# Substitutions in an antibody Fv against ferrous iron transport protein A

The target was ferrous iron transport protein A from Myxococcia.

Target sequence: MSSLAQLSPGHTACVTNVGGAGSFRRRLLELGLVPGTEVTRTGQAALGDPLNFLIRGATVCLRRTDADRVLTMTPVAIEAK

Starting Fv, numbered sequentially along each chain: VH: QVQLLQSGAELVRPGSSVKISCKASGYTFTNNFYHWVKQRPGQGLEWIGQILPLLDVAHYNGNFRDKATLTADKSSSTAYMHLSSLTSEDSAVYFCARSLPGRPYFDYWGQGTLVTVSA VL: DIQMTQSPASLSVSVGETVTITCRASENNYQGLIWYQQKQGKSPQLLVYAASKLADGVPSRFSGSGSGTQYSLKINSLQSEDFGSYYCQHKYGELSTFGAGTKLEIK

Folding the sequences together gives this model.
Amino acid sequence: MSSLAQLSPGHTACVTNVGGAGSFRRRLLELGLVPGTEVTRTGQAALGDPLNFLIRGATVCLRRTDADRVLTMTPVAIEAK
Amino acid sequence: QVQLLQSGAELVRPGSSVKISCKASGYTFTNNFYHWVKQRPGQGLEWIGQILPLLDVAHYNGNFRDKATLTADKSSSTAYMHLSSLTSEDSAVYFCARSLPGRPYFDYWGQGTLVTVSA
Amino acid sequence: DIQMTQSPASLSVSVGETVTITCRASENNYQGLIWYQQKQGKSPQLLVYAASKLADGVPSRFSGSGSGTQYSLKINSLQSEDFGSYYCQHKYGELSTFGAGTKLEIK
């Protein structure tokens, strides 16, 4: 199980679930972090946090702790590819 | 072998609808994106939308939001596209294609389905 | 919305010539541009991804380059089987946009 915080710059992942509850979770969903959405990691702030992402054509900045609540799927690893 | 097999050509009247299929074989169906692409005669490629059967979530090009509906049947490993309110502008070859989640490229394509809208 | 400008729209060339096709995108592409080849009457096929990586089975006479908003596809020593249409693609999250295409014809 991976999260957006584990996504490297230049890589893309598909959101499978958004963790958390209440207004925090609702805010992430309103940013477009919904299941089935592809998100691209673009970089991070100068000190390494927050992290920068592209979501539905817009730049979104998330702290690592917030990005860790967004669960993702990546391509299935093929053994010894 | 990885294969996408589309349903046969359709000849339909204006105002009607059509549903075309894209059957996947040779790999796990539910955890891949399935895309639909329009190509009018002599024209380029136009992306219609995508569906991820695992989550039952579709996304559309805004130009097709009122035209196309994407669905998938996990039990038959088949993606579908329904086109409504057909006009002559909808006459085209429609391709399905696959991408892996997190990979932007379409690595496998169906053979195409010709839809002809004629009075 | 992503705007893609692909040029030229068509080329008439002879076998053995070198061809360059370009794409410019209105937004930066952090994953690199994708290129497809479509032979007449056939489905498109993946040619290049991540700007410069060749798909399996693609001859080394094809090469992709570029970054950011500017990308090129080059075909060295064109062969008869290379005629057809070429499309660039920009994917930006769940949004996907193709260039208008380049038709490569025998002179």

All structures and binding outcomes described here were computed rather than measured.

## VH p.Gly102Tyr

This substitution put a large aromatic side chain in place of Gly102 in CDR-H3. The starting Fv, which served as the template, could not be placed reliably on the target, so the glycine's contacts were unknown. With p.Gly102Tyr, the binder was predicted to grip the target worse, and the template was kept. The mutant had no dependable pose either, leaving no contacts to explain the loss.

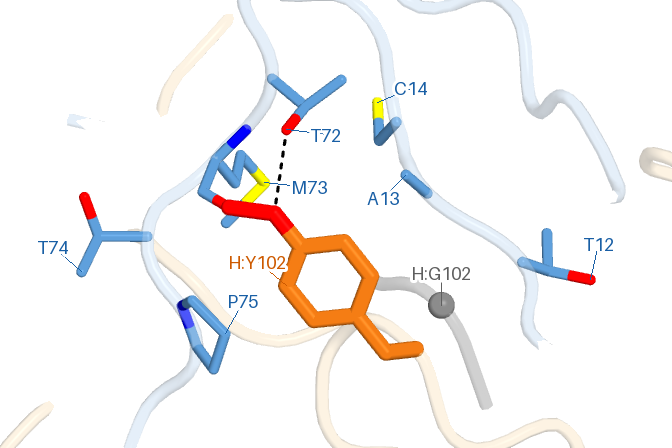
VH p.Gly102Tyr is shown with the old residue in gray, the new side chain in orange and target residues, including Thr12, Cys14, Met73 and Pro75, in blue. Here and below, any dashes link polar atoms that lie close in one sampled model; only those that persist from model to model count as bonds in the text.

## VH p.Gly102Val

The same glycine, its partners still unknown, became a β-branched valine. The predicted binding of this mutant was weaker than that of the template, and it was dropped. Its position on the target remained uncertain. Since tyrosine and valine both fared poorly, the loop may have had little tolerance for bulk at this position.

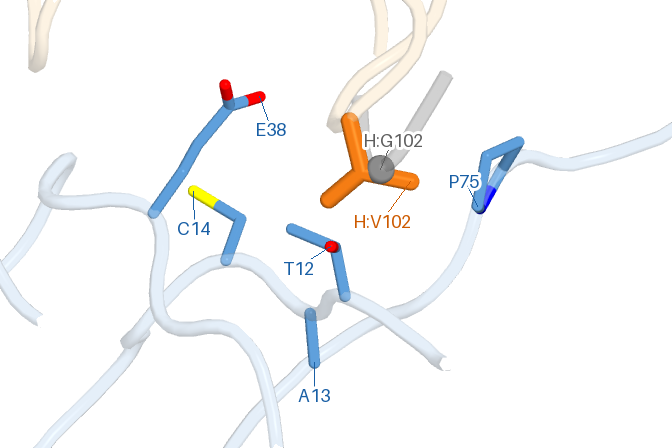
VH p.Gly102Val is shown with target Thr12, Ala13, Cys14, Glu38 and Pro75.

## VH p.Leu55Ala/p.Arg103Leu

This mutant shortened Leu55 in CDR-H2 and removed the positive charge of Arg103 in CDR-H3, neither of which had assignable contacts. Next to the template, it was predicted to bind the target worse and was not kept. No trustworthy pose emerged, and the loss could not be traced to either substitution.

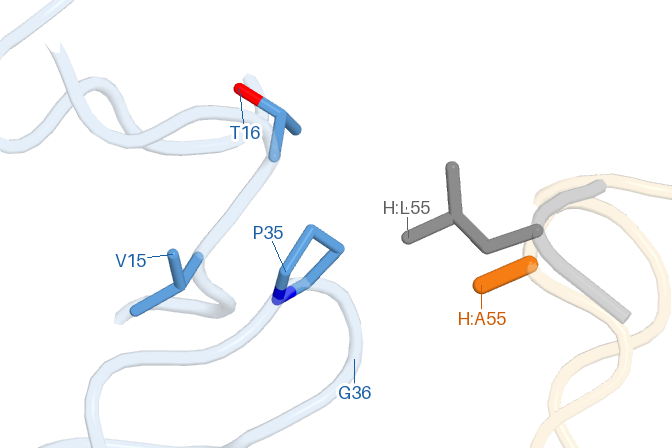
VH p.Leu55Ala is shown with target Val15, Thr16, Pro35 and Gly36.

## VL p.Lys91Leu/p.Tyr92Asn

In CDR-L3, Lys91 became a hydrophobic leucine and Tyr92 a smaller, polar asparagine. What the old residues touched was unknown. With this pair, the binder was expected to grip the target about the same, so the template stayed. The complex was still poorly defined and offered no structural explanation.

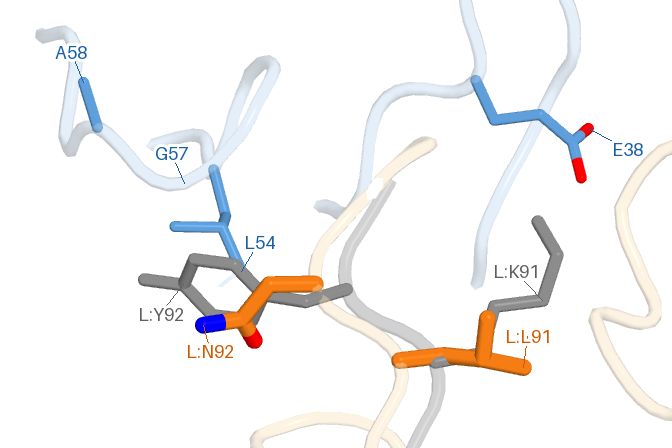
VL p.Lys91Leu/p.Tyr92Asn is shown with target Glu38, Leu54, Gly57 and Ala58.

## VH p.Leu100Arg

Leu100 in CDR-H3, also without known partners, was exchanged for a long, positively charged arginine. The mutant's computed binding was weaker than the template's, and the leucine was retained. With the pose again unresolved, it was unclear whether the arginine disturbed the interface or the loop itself.

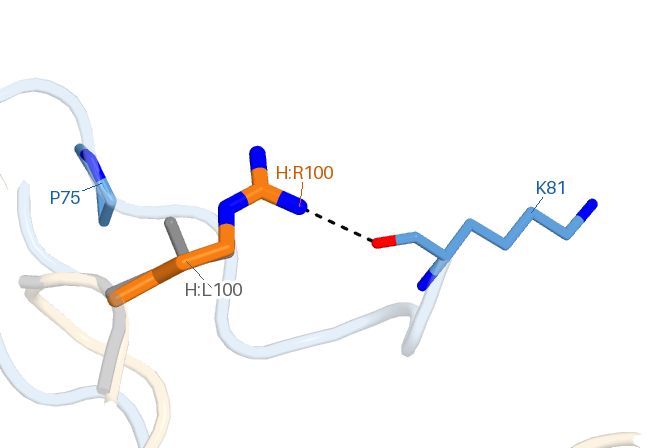
VH p.Leu100Arg is shown with target Pro75 and Lys81.

## VH p.Leu54Tyr / VL p.Tyr92Arg

This mutant combined a tyrosine at position 54 in CDR-H2 with an arginine at position 92 in CDR-L3. Neither old residue had established contacts. Next to the template, the mutant was predicted to bind the target far better, and it became the new template.

The Fv now took up a well-defined pose. VH Tyr54 lay against target Met73, while VL Arg92 rested on target Leu54 and hydrogen-bonded to the backbone of target Gly57. Aromatic rings pair well with methionine, and arginine can lay its aliphatic stem on a leucine while donating a hydrogen bond to a carbonyl. These contacts may have anchored both chains, although the share of each substitution was not isolated.

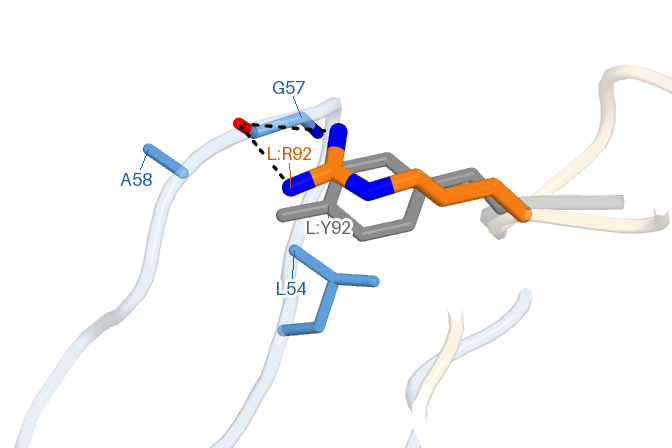
VL p.Tyr92Arg is shown with target Leu54, Gly57 and Ala58.

## VL p.Tyr30Glu

Tyr30 in CDR-L1, which leaned on target Thr42, was replaced by a negatively charged glutamate. With p.Tyr30Glu, the binder was predicted to grip the target far worse, and the tyrosine stayed.

The pose shifted, and Glu30 lay against target Leu54. VL Arg92 moved from that leucine to target Arg56, and both VH Gln50 and VL Glu94 lost their hydrogen bonds to target Glu38. A new bond from the VH Gly102 backbone to that glutamate and a contact between VH Leu55 and target Thr16 apparently did not compensate. A carboxylate probably suited this partly nonpolar patch much less well than an aromatic ring.

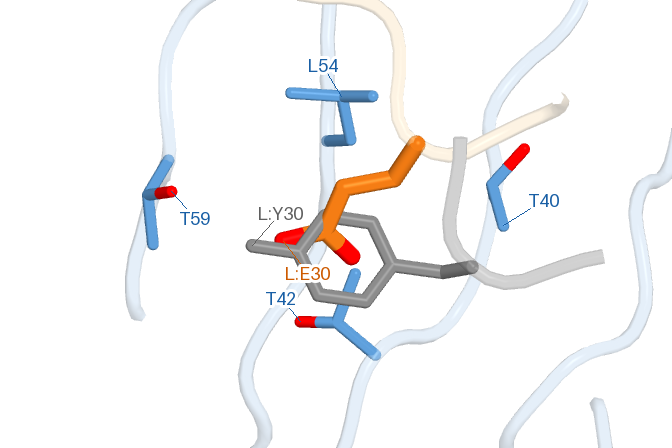
VL p.Tyr30Glu is shown with target Thr40, Thr42, Leu54 and Thr59.

## VH p.Leu52Ile/p.Gly102Ser

Leu52 in CDR-H2, which only grazed target Cys14 and Met73, became isoleucine, and Gly102, in marginal contact with target Thr12, became serine. The modelled binding of this mutant was stronger than that of the template, and both substitutions were carried forward.

Ile52 sat against target Met73. Ser102 contacted target Thr12 and Pro75 and hydrogen-bonded to the backbone of target Cys14. Elsewhere, VH Phe33 reached target Met73 and VH His59 bonded to the backbone of target Gly36, while VH Leu55 left target Pro35. Serine may have been small enough to fit where tyrosine and valine had fared poorly in the starting Fv, and isoleucine's branching may have tightened the packing. Neither was tested alone.

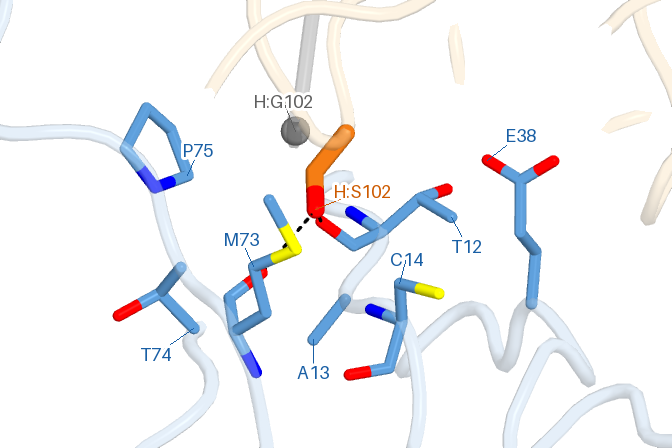
VH p.Gly102Ser is shown with target residues including Thr12, Cys14, Met73 and Pro75.

## VH p.Phe33Trp

Phe33 in CDR-H1, nestled against target Cys14, Glu38 and Met73, was enlarged to tryptophan. Next to the template, this mutant was computed to bind worse and was set aside. Trp33 touched the same residues, so the contacts did not explain the result. The larger ring may have crowded a space that phenylalanine already filled.

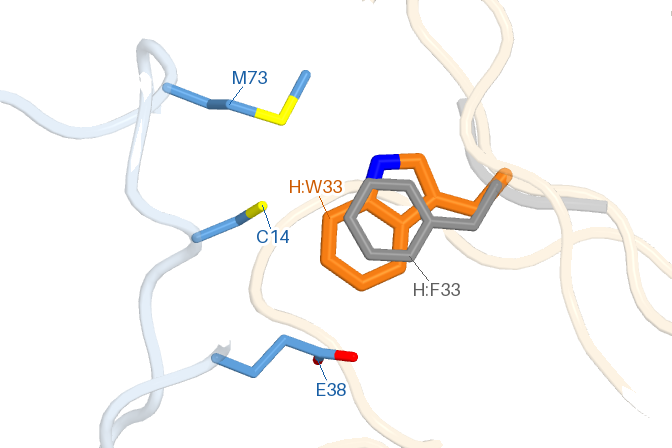
VH p.Phe33Trp is shown with target Cys14, Glu38 and Met73.

## VL p.Tyr30Leu

Tyr30, which in this template lay across target Thr42 and Leu54, was changed to leucine. With p.Tyr30Leu, the binder was expected to grip the target worse, and the template was unchanged.

Leu30 touched target Thr40 and Thr42 but not Leu54. VL Arg92 also lost target Leu54, although VH Leu55 regained target Pro35. Both glutamate and leucine at position 30 had thus separated Arg92 from its packing partner, suggesting that hydrophobicity alone was insufficient and that the tyrosine helped organize this part of the interface.

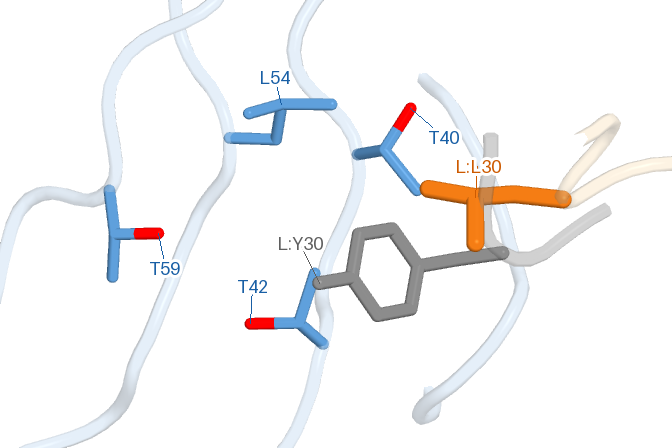
VL p.Tyr30Leu is shown with target Thr40, Thr42, Leu54 and Thr59.

## VH p.Tyr54Phe

This substitution removed the hydroxyl from Tyr54, which rested on target Met73. Predicted binding was on par with that of the template, which kept its tyrosine. Phe54 made the same contact with the methionine, so the hydroxyl probably contributed little.

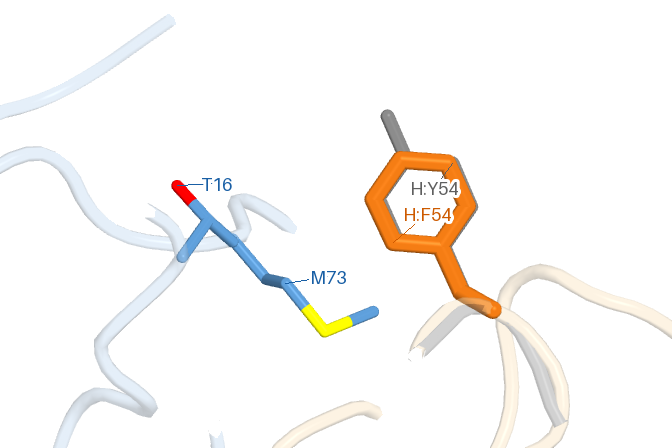
VH p.Tyr54Phe is shown with target Thr16 and Met73.

## VH p.Tyr34Phe

Tyr34 in CDR-H1, which had no consistent contact with the target, became phenylalanine. Next to the template, the mutant was predicted to bind about equally well and was not adopted. Phe34 also stayed off the target, which probably explained the tolerance. VH Leu55 picked up target Pro35 without evident benefit.

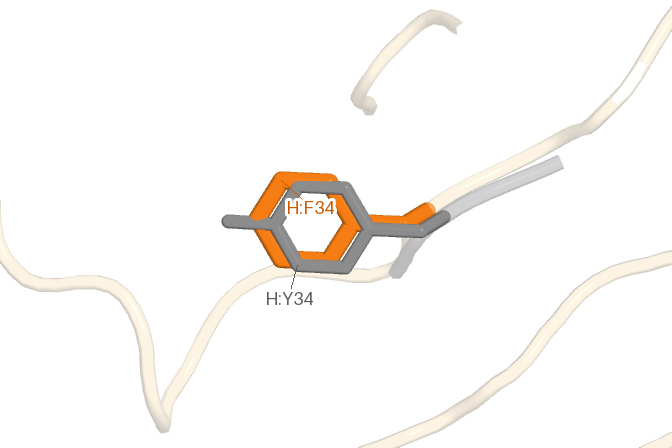
VH p.Tyr34Phe is shown with no target residue near enough to be drawn.

## VL p.Gln31Leu

Gln31 in CDR-L1, which hydrogen-bonded to target Thr12, was replaced by a nonpolar leucine. With p.Gln31Leu, the binder was predicted to grip the target better, and this mutant became the template.

Leu31 settled against target His11, Thr12 and Thr40. VH Leu55 recovered target Pro35, while VH His59 lost its bond to the backbone of target Gly36. Although histidine and threonine are polar, their ring faces and methyl groups offer surfaces for packing. Covering these strand residues was probably worth more than a hydrogen bond for which water could compete.

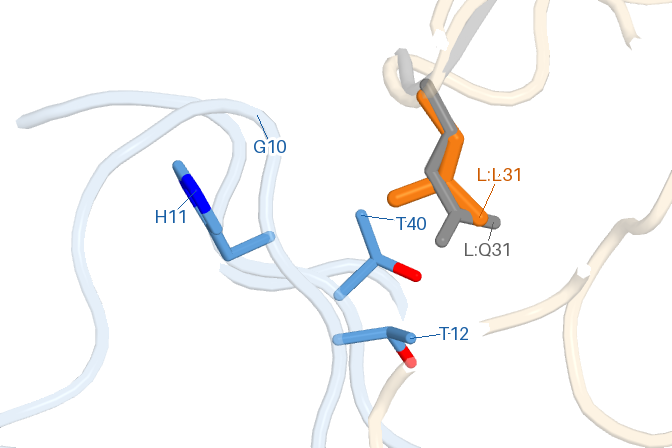
VL p.Gln31Leu is shown with target Gly10, His11, Thr12 and Thr40.

## VH p.Tyr27Lys/p.Arg103Lys

Lysines replaced Tyr27 in CDR-H1, which had no lasting target contact, and Arg103 in CDR-H3, which only brushed target Pro75. The mutant's computed binding was comparable to the template's, and neither substitution was kept. Neither lysine engaged the target consistently, suggesting that both positions were peripheral.

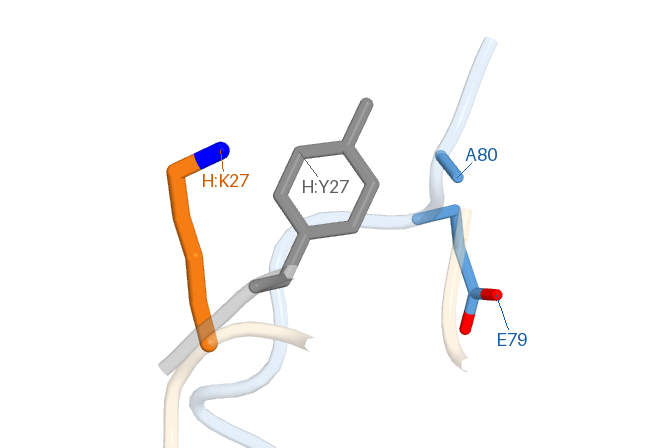
VH p.Tyr27Lys is shown with target Glu79 and Ala80.

## VH p.Ala58Thr

Ala58 in CDR-H2, which had no regular partner on the target, became a larger, polar threonine. Next to the template, this mutant was expected to bind about equally well, and the alanine stayed. Thr58 found no partner either. Neighbouring VH Val57 gained a contact with target Gly36, which apparently added little.

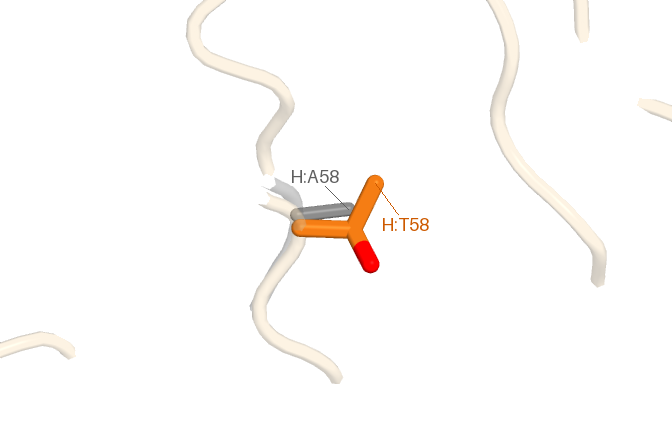
VH p.Ala58Thr is shown with no target residue within drawing distance.

## The resulting Fv

The best design carried VH p.Leu52Ile/p.Leu54Tyr/p.Gly102Ser and VL p.Gln31Leu/p.Tyr92Arg. It was predicted to bind far better than the starting Fv, and its interface was modelled with confidence.

Final sequence: VH: QVQLLQSGAELVRPGSSVKISCKASGYTFTNNFYHWVKQRPGQGLEWIGQIIPYLDVAHYNGNFRDKATLTADKSSSTAYMHLSSLTSEDSAVYFCARSLPSRPYFDYWGQGTLVTVSA VL: DIQMTQSPASLSVSVGETVTITCRASENNYLGLIWYQQKQGKSPQLLVYAASKLADGVPSRFSGSGSGTQYSLKINSLQSEDFGSYYCQHKRGELSTFGAGTKLEIK

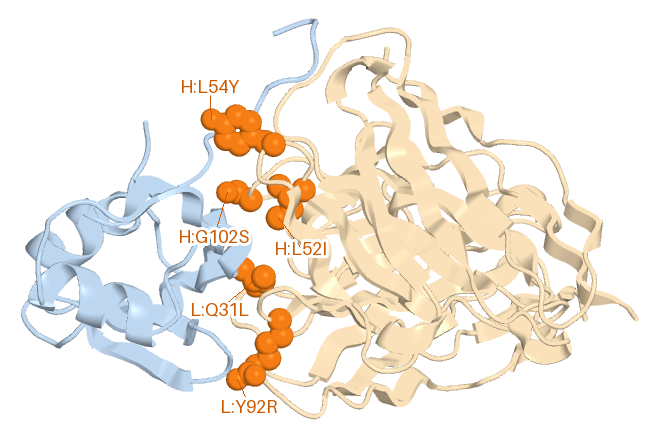
The whole final complex is shown with the target in pale blue, the binder in pale orange and the side chains that differ from the start as orange spheres.

## What the predictions favored

On VH, the predictions favored close hydrophobic packing around target Met73, supplied by Phe33, Ile52 and Pro101. VH Leu55 extended the interface to target Thr16 and Pro35, VH His59 to target Gly36, and VH Asn31 to target Val76. Tyrosine and phenylalanine served similarly at VH position 54, although its methionine contact was not evident in the final model. At VH position 102, a small hydrogen-bonding serine reached the target backbone, at Cys14 when introduced and at Thr12 in the final model.

Target Glu38 was the polar centre, forming a salt bridge with VL Lys91 and hydrogen bonds with VH Gln50 and, through its backbone, VL Glu94. Elsewhere on VL, the predictions favored tyrosine at position 30 against target Thr42, leucine at position 31 over target His11, Thr12 and Thr40, and a long arginine at position 92 on target Leu54.

They argued against replacing VL Tyr30 with leucine or, above all, glutamate, and against enlarging VH Phe33. In the starting Fv, they also disfavored tyrosine or valine at VH position 102, arginine at VH position 100 and the VH p.Leu55Ala/p.Arg103Leu pair. Substitutions at positions with little or no modelled target contact left predicted binding about the same.